Client: The target is an ester cyclase from Natrialbaceae.

Target sequence: MITTPEENKEIVRKFPEEVISEQNIDLIDEIATEDVIDHHDTFGKTQGREALKETTEYLYEAFSGPSATVKDVVAESNRVAIRWSSRGIHEGEFMGFEPTGKAYVIEVTMFARMKDGKIAERWVLSDTLGMLQQFGVIEQPNS

Starting minibinder: GKAEEFLIILQARYIVYLHKKKHKKSDPGFRENLENLIIKMFKDYDLSDEFKDEVLEDMREFLKK

Consultant: Nothing here is measured in a lab; the structures and the effects are all computed predictions.

Client: Would you keep the binder's K40N+F62I mutant or drop it?

Consultant: Either way; predicted binding barely shifts, so the parent sequence stays. Position 40, in helix 2, has no stable target contact before or after. In helix 3, F62 rests on target G96, which the smaller isoleucine only grazes, apparently at little cost.

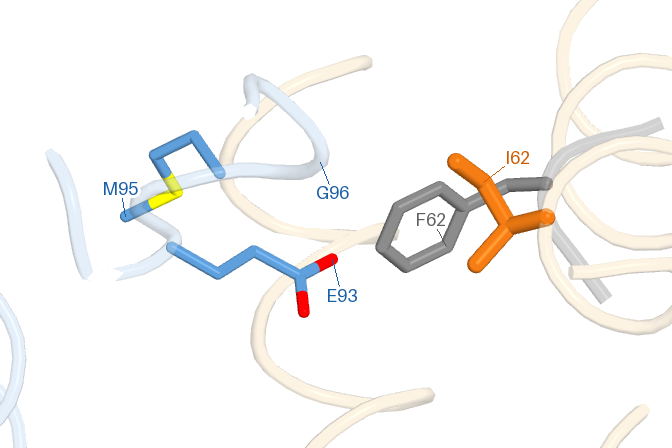
F62I near target E93, M95 and G96, with the old side chain gray, the new one orange and target residues blue. In every panel, a dashed line is a polar contact in that particular model; the text counts only contacts that most of the models share.

Client: Does F62R+K65T improve binding, or is it a liability?

Consultant: Neither; it's predicted to be about neutral and isn't adopted. R62 hardly reaches target G96, and T65 loses the terminal lysine's hydrogen bond to that residue's backbone. Binder K21 gains a salt bridge with target E61, which may compensate.

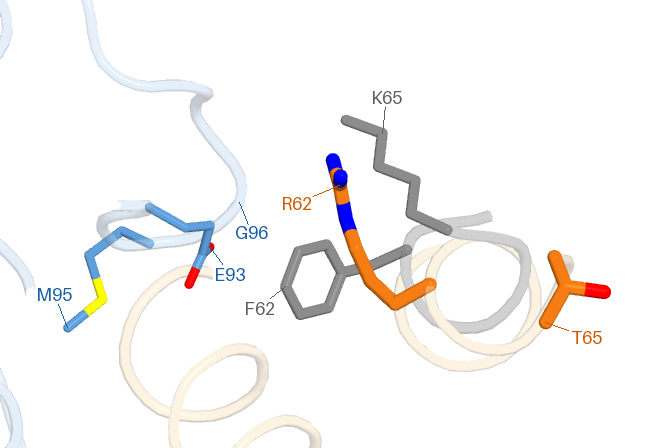
F62R+K65T near target E93, M95 and G96.

Client: Does A3R+Y14F damage the interface?

Consultant: Yes, predicted binding suffers badly. In helix 1, the parent's A3 brushes target L129, while Y14 lies against target F43, T55, Y58 and M95 and hydrogen-bonds to the T55 backbone. Phenylalanine lacks the hydroxyl, a plausible cause, but the mutant has no reliable placement and R3 could also be responsible.

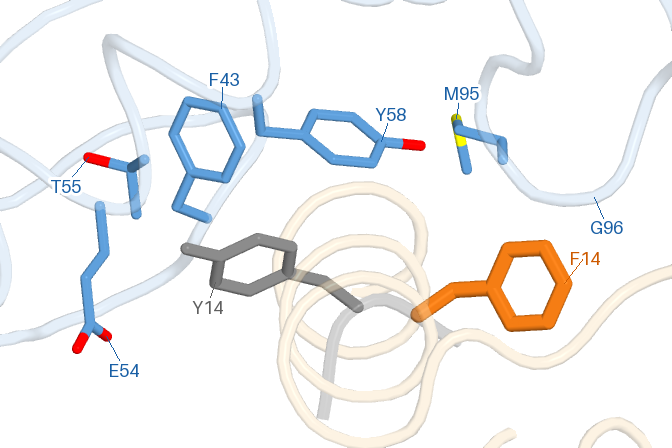
Y14F among target F43, T55, Y58 and M95.

Client: Briefly, what is the expected effect of A3E+I15V?

Consultant: Essentially none, so the parent stays. The longer E3 packs against target L129, while position 15 makes no lasting contact with either side chain. Binder Y14 loses its contact with target M95, seemingly a tolerable loss.

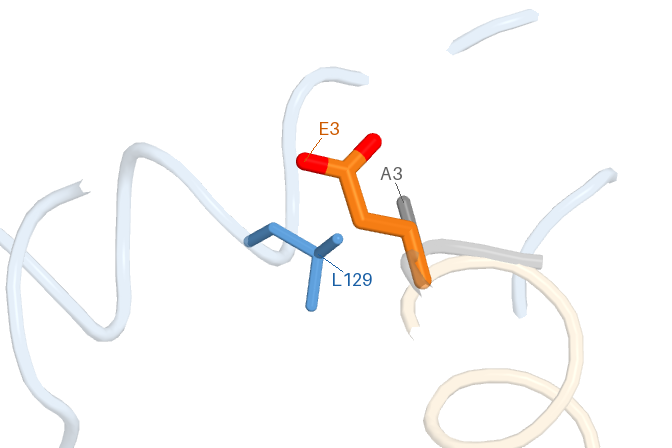
A3E beside target L129.

Client: Does L7F+R13F leave affinity intact?

Consultant: No, predicted affinity drops sharply. In the parent's helix 1, L7 leans on target L129 and R13 hydrogen-bonds to the backbone of target M95. Phenylalanine might crowd the first site and cannot make that side-chain bond at the second, but no trustworthy pose emerges to check either idea.

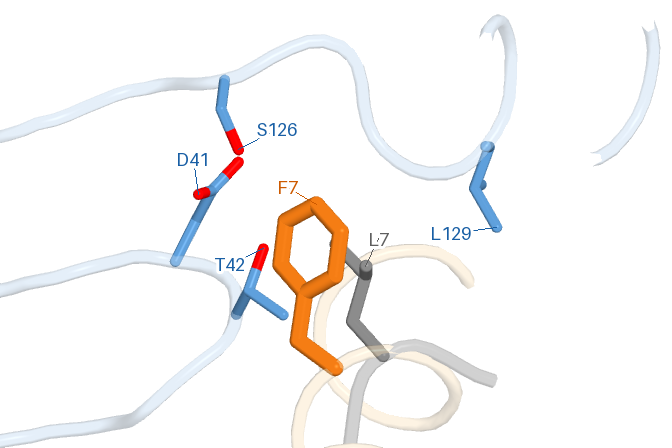
L7F laid onto the parent's pose, near target D41, T42 and L129.

Client: Does L10F+K22R improve complementarity?

Consultant: No, modelled binding worsens. R22 preserves the lysine's salt bridge with target E54. L10 touches target M95, and F10 extends to F97, L129 and L132 as well, but binder F6 loses target L132 and I138. The bigger ring may displace its neighbour in helix 1.

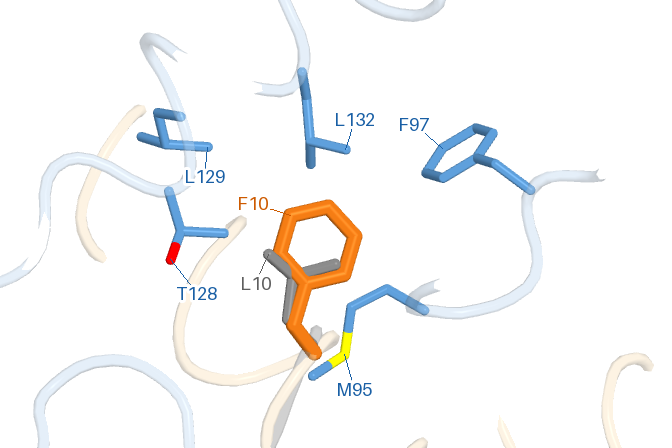
L10F among target M95, F97, L129 and L132.

Client: Would you keep Y14F+Y17F?

Consultant: Drop it; predicted binding falls steeply, with no dependable pose. The parent's Y17 packs against target Y58 and hydrogen-bonds to target E61, and both tyrosines now lose their hydroxyls. Y14F recurring in a large decline points toward position 14, without isolating it.

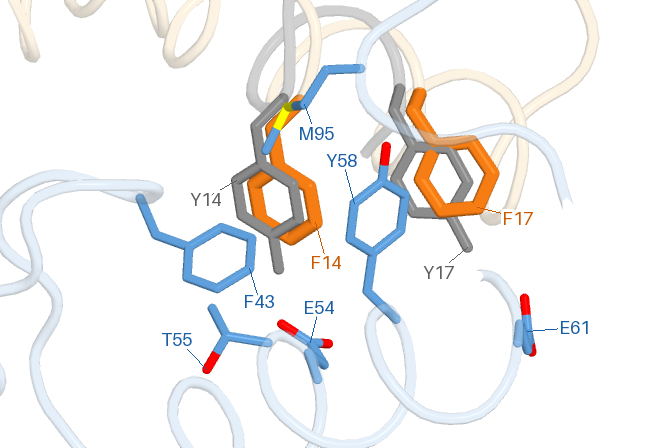
Y14F+Y17F near target F43, T55, Y58 and E61.

Client: Is R13H+F62A an improvement or a liability?

Consultant: A predicted liability. H13 sits against target M95 and G96 but loses arginine's backbone hydrogen bond, and A62 no longer reaches G96. Since earlier mutants tolerate weakened contact at 62, I suspect R13H, though alanine removes more than those substitutions do.

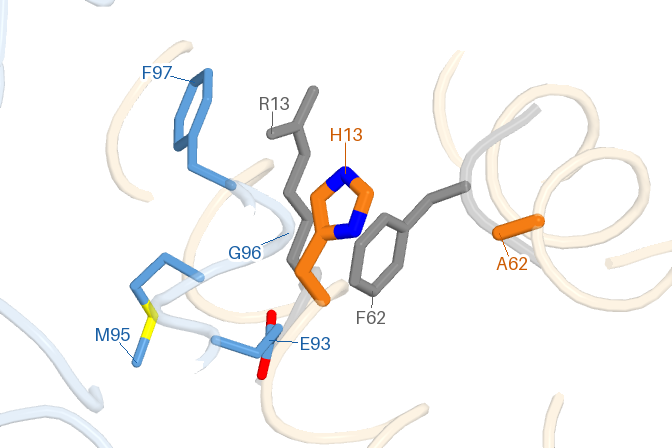
R13H+F62A near target M95, G96 and F97.

Client: Does F6L+L7N harm the interface?

Consultant: No, it's predicted to benefit binding, and this becomes the parent sequence. L6 keeps target L129 and L132 but gives up I138. Position 7 moves from target L129 to D41, a suitable partner for a polar amide. Binder A3 settles against target L129, and L10 gains target T42 and T128. Smaller side chains may seat helix 1 better, outweighing the hydrogen bonds lost from binder Y14 and Y17 and the salt bridge lost from K22.

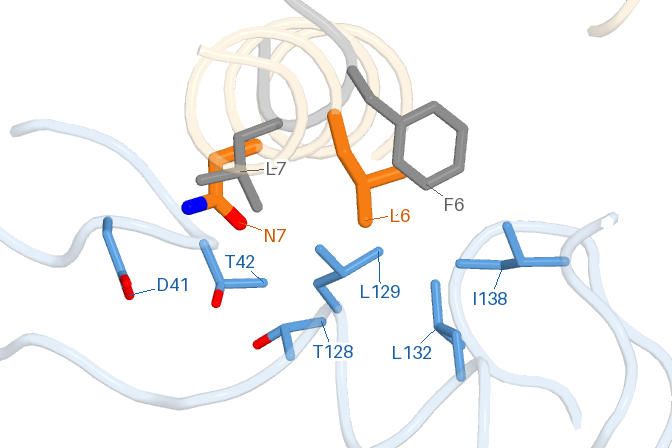
F6L+L7N near target D41, L129, L132 and I138.

Client: In short, what should I expect from Q11R+R13I?

Consultant: Much weaker predicted binding. The parent's Q11 hydrogen-bonds to the backbone of target D41 and packs against F43 and G44, whereas R11 only skims that stretch. I13 still touches target M95 but loses the bond to its backbone. Losing these polar anchors probably explains the drop.

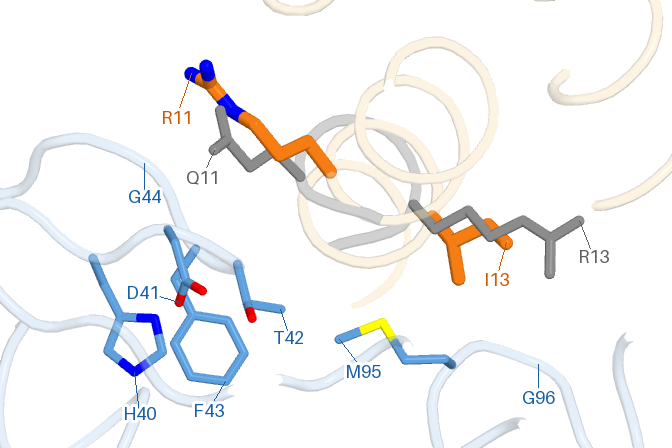
Q11R+R13I near target D41, F43, G44 and M95.

Client: Is affinity intact with L6V+L18R?

Consultant: Predicted affinity actually increases, making this the new parent. V6 only lightly touches target L129, L132 and I138. Further along helix 1, L18 scarcely meets target E54, while R18 packs against it and forms a salt bridge. Binder Y14 also hydrogen-bonds to target T55 again, at both backbone and side chain. The charge pairing is an appealing explanation, but neither substitution appears alone.

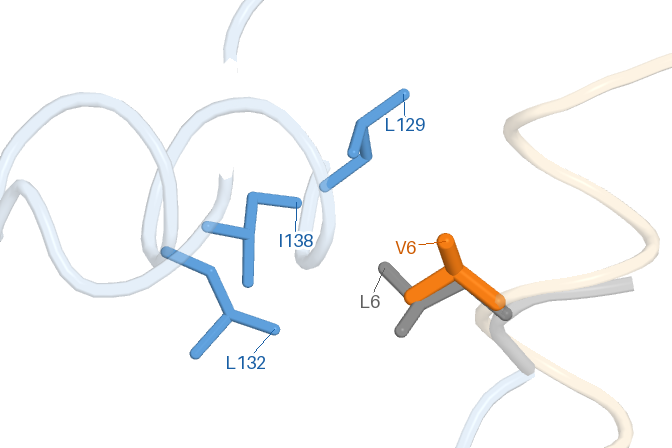
L6V beside target L129, L132 and I138.

Client: Does Y14M+Y17P make a better fit?

Consultant: No, modelled binding is far worse, and the binder has no credible placement. Methionine lacks the ring and hydroxyl that Y14 presents to target F43, T55 and Y58. Proline replaces another ring lying against Y58 and may also kink helix 1.

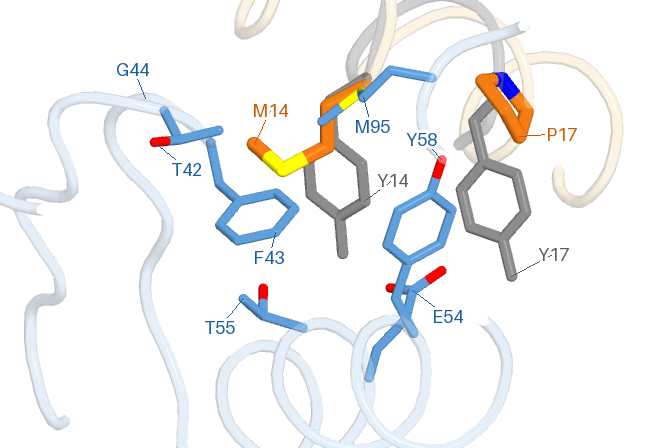
Y14M+Y17P laid onto the parent's pose, near target F43, T55, Y58 and M95.

Client: Keep or drop V6T+Y14H?

Consultant: Drop it; predicted binding suffers greatly. T6 packs against target L129, bringing a hydroxyl to a greasy patch. H14 retains target F43, Y58 and a hydrogen bond to T55, but loses M95 and the bond to the T55 backbone. Binder N7 and R18 also lose packing. Histidine may be too short to replace tyrosine, though T6 could share the blame.

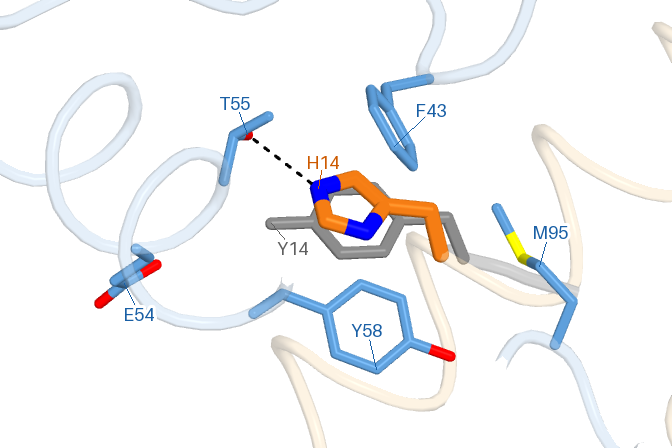
Y14H among target F43, T55, Y58 and M95.

Client: Does N7R+L10W help or hurt?

Consultant: It's predicted to hurt badly. R7 trades asparagine's hydrogen bond with target D41 for a salt bridge, and W10 adds target T128, L129 and L132 to leucine's T42 and M95. Yet binder Y14 and F62 lose target M95, and R18 stops packing against target E54. As with L10F, a bulky ring may disturb the surrounding fit.

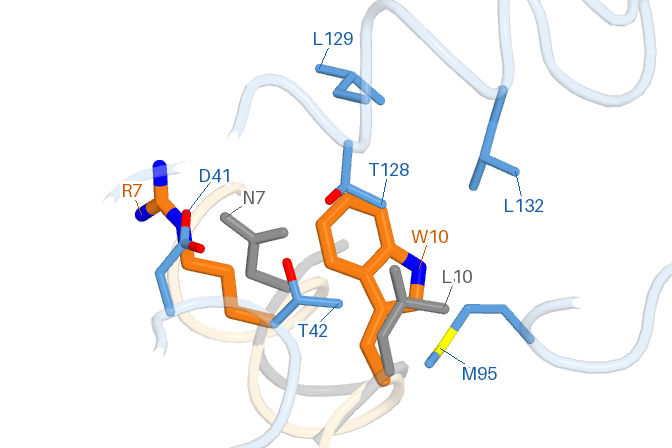
N7R+L10W near target D41, T42, M95 and L129.

Client: Would K2L+Y17I damage the interface?

Consultant: No, predicted binding benefits, and the mutant becomes the parent. K2 has no persistent contact in the previous parent, whereas L2, at the start of helix 1, packs against target L129 and P141. I17 keeps tyrosine's contact with target Y58 and adds M95. Both put aliphatic side chains against nonpolar surfaces, so either may contribute.

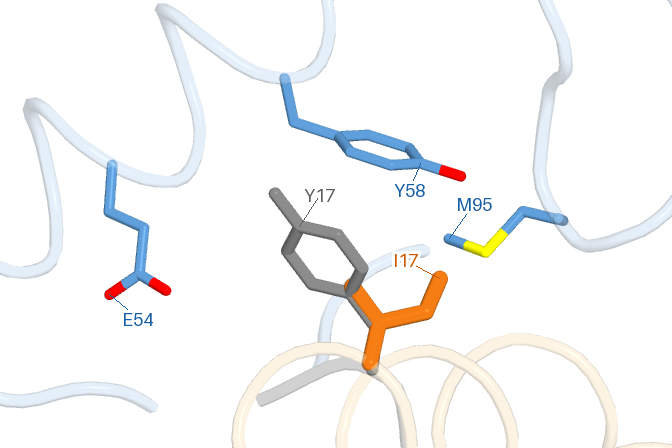
Y17I near target E54, Y58 and M95.

Client: What's the short answer on A3P+K21R?

Consultant: It's expected to diminish binding. P3 touches target L129 as alanine does, and R21 swaps a glancing contact with target E54 for a salt bridge with E61. However, binder L2 loses target L129 and P141, and V6 shifts from target I138 to L129. Proline may reshape the first turn of the helix.

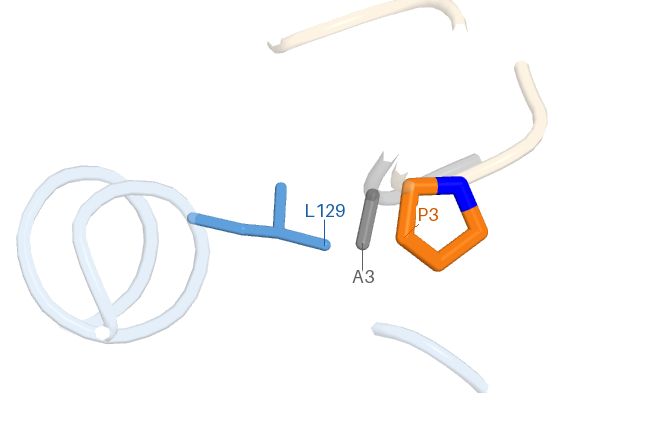
A3P beside target L129.

Client: Does affinity survive L2I+Y14K?

Consultant: No, predicted affinity plunges, and no convincing pose remains. Isoleucine changes the branching of the side chain facing target L129 and P141. Lysine is the likelier culprit, putting a flexible, charged chain where tyrosine fits among target F43, T55, Y58 and M95.

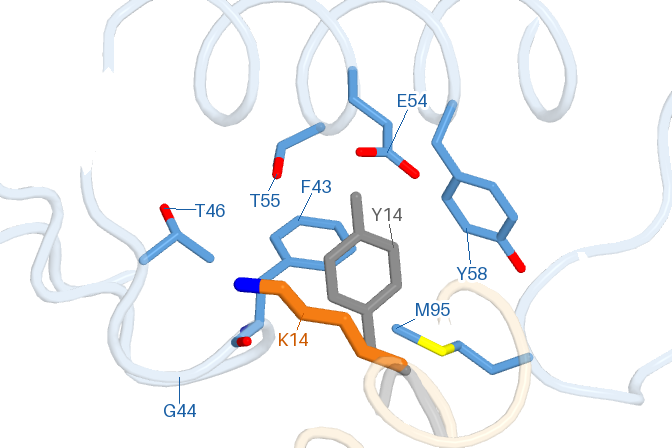
Y14K laid onto the parent's pose, near target F43, T55, Y58 and M95.

Client: Which design comes out best?

Consultant: The one carrying K2L+F6V+L7N+Y17I+L18R. It is predicted to bind far better than the start, with a confidently modelled interface.

Final sequence: GLAEEVNIILQARYIVIRHKKKHKKSDPGFRENLENLIIKMFKDYDLSDEFKDEVLEDMREFLKK

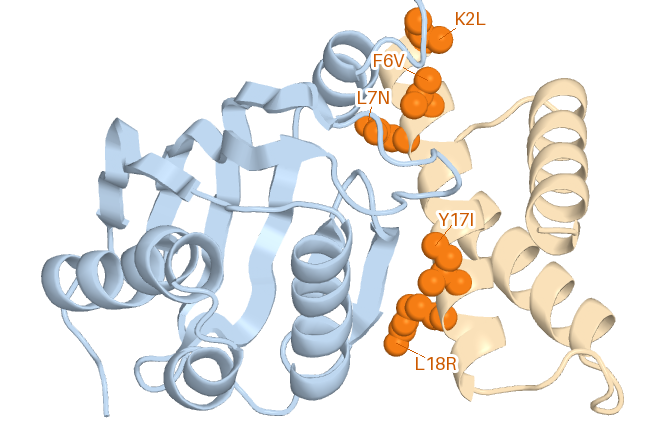
The final complex, with the target pale blue, the binder pale orange and side chains that differ from the start as orange spheres.

Client: What does this target want from a binder?

Consultant: The predictions favor an interface carried by helix 1, with tyrosine at 14 packing among target F43, Y58 and M95 and hydrogen-bonding to T55. Every mutant replacing it fares far worse, though each has a second substitution. Binder Q11 and R13 supply hydrogen bonds to the backbones of target D41 and M95, N7 offers a small polar group to target D41, and R18 pairs with target E54.

Elsewhere, they favor modest nonpolar side chains: L2, A3 and V6 along target L129, P141 and I138, L10 against target T42 and M95, and I17 against target Y58 and M95. Binder F62 touches target M95 and G96 but seems more replaceable.

They argue against aromatic bulk at 10, giving up the hydrogen bonds at 11 and 13, and probably proline at 3 or 17. An added salt bridge or extra packing is no guarantee of better predicted binding when other contacts are lost along the way.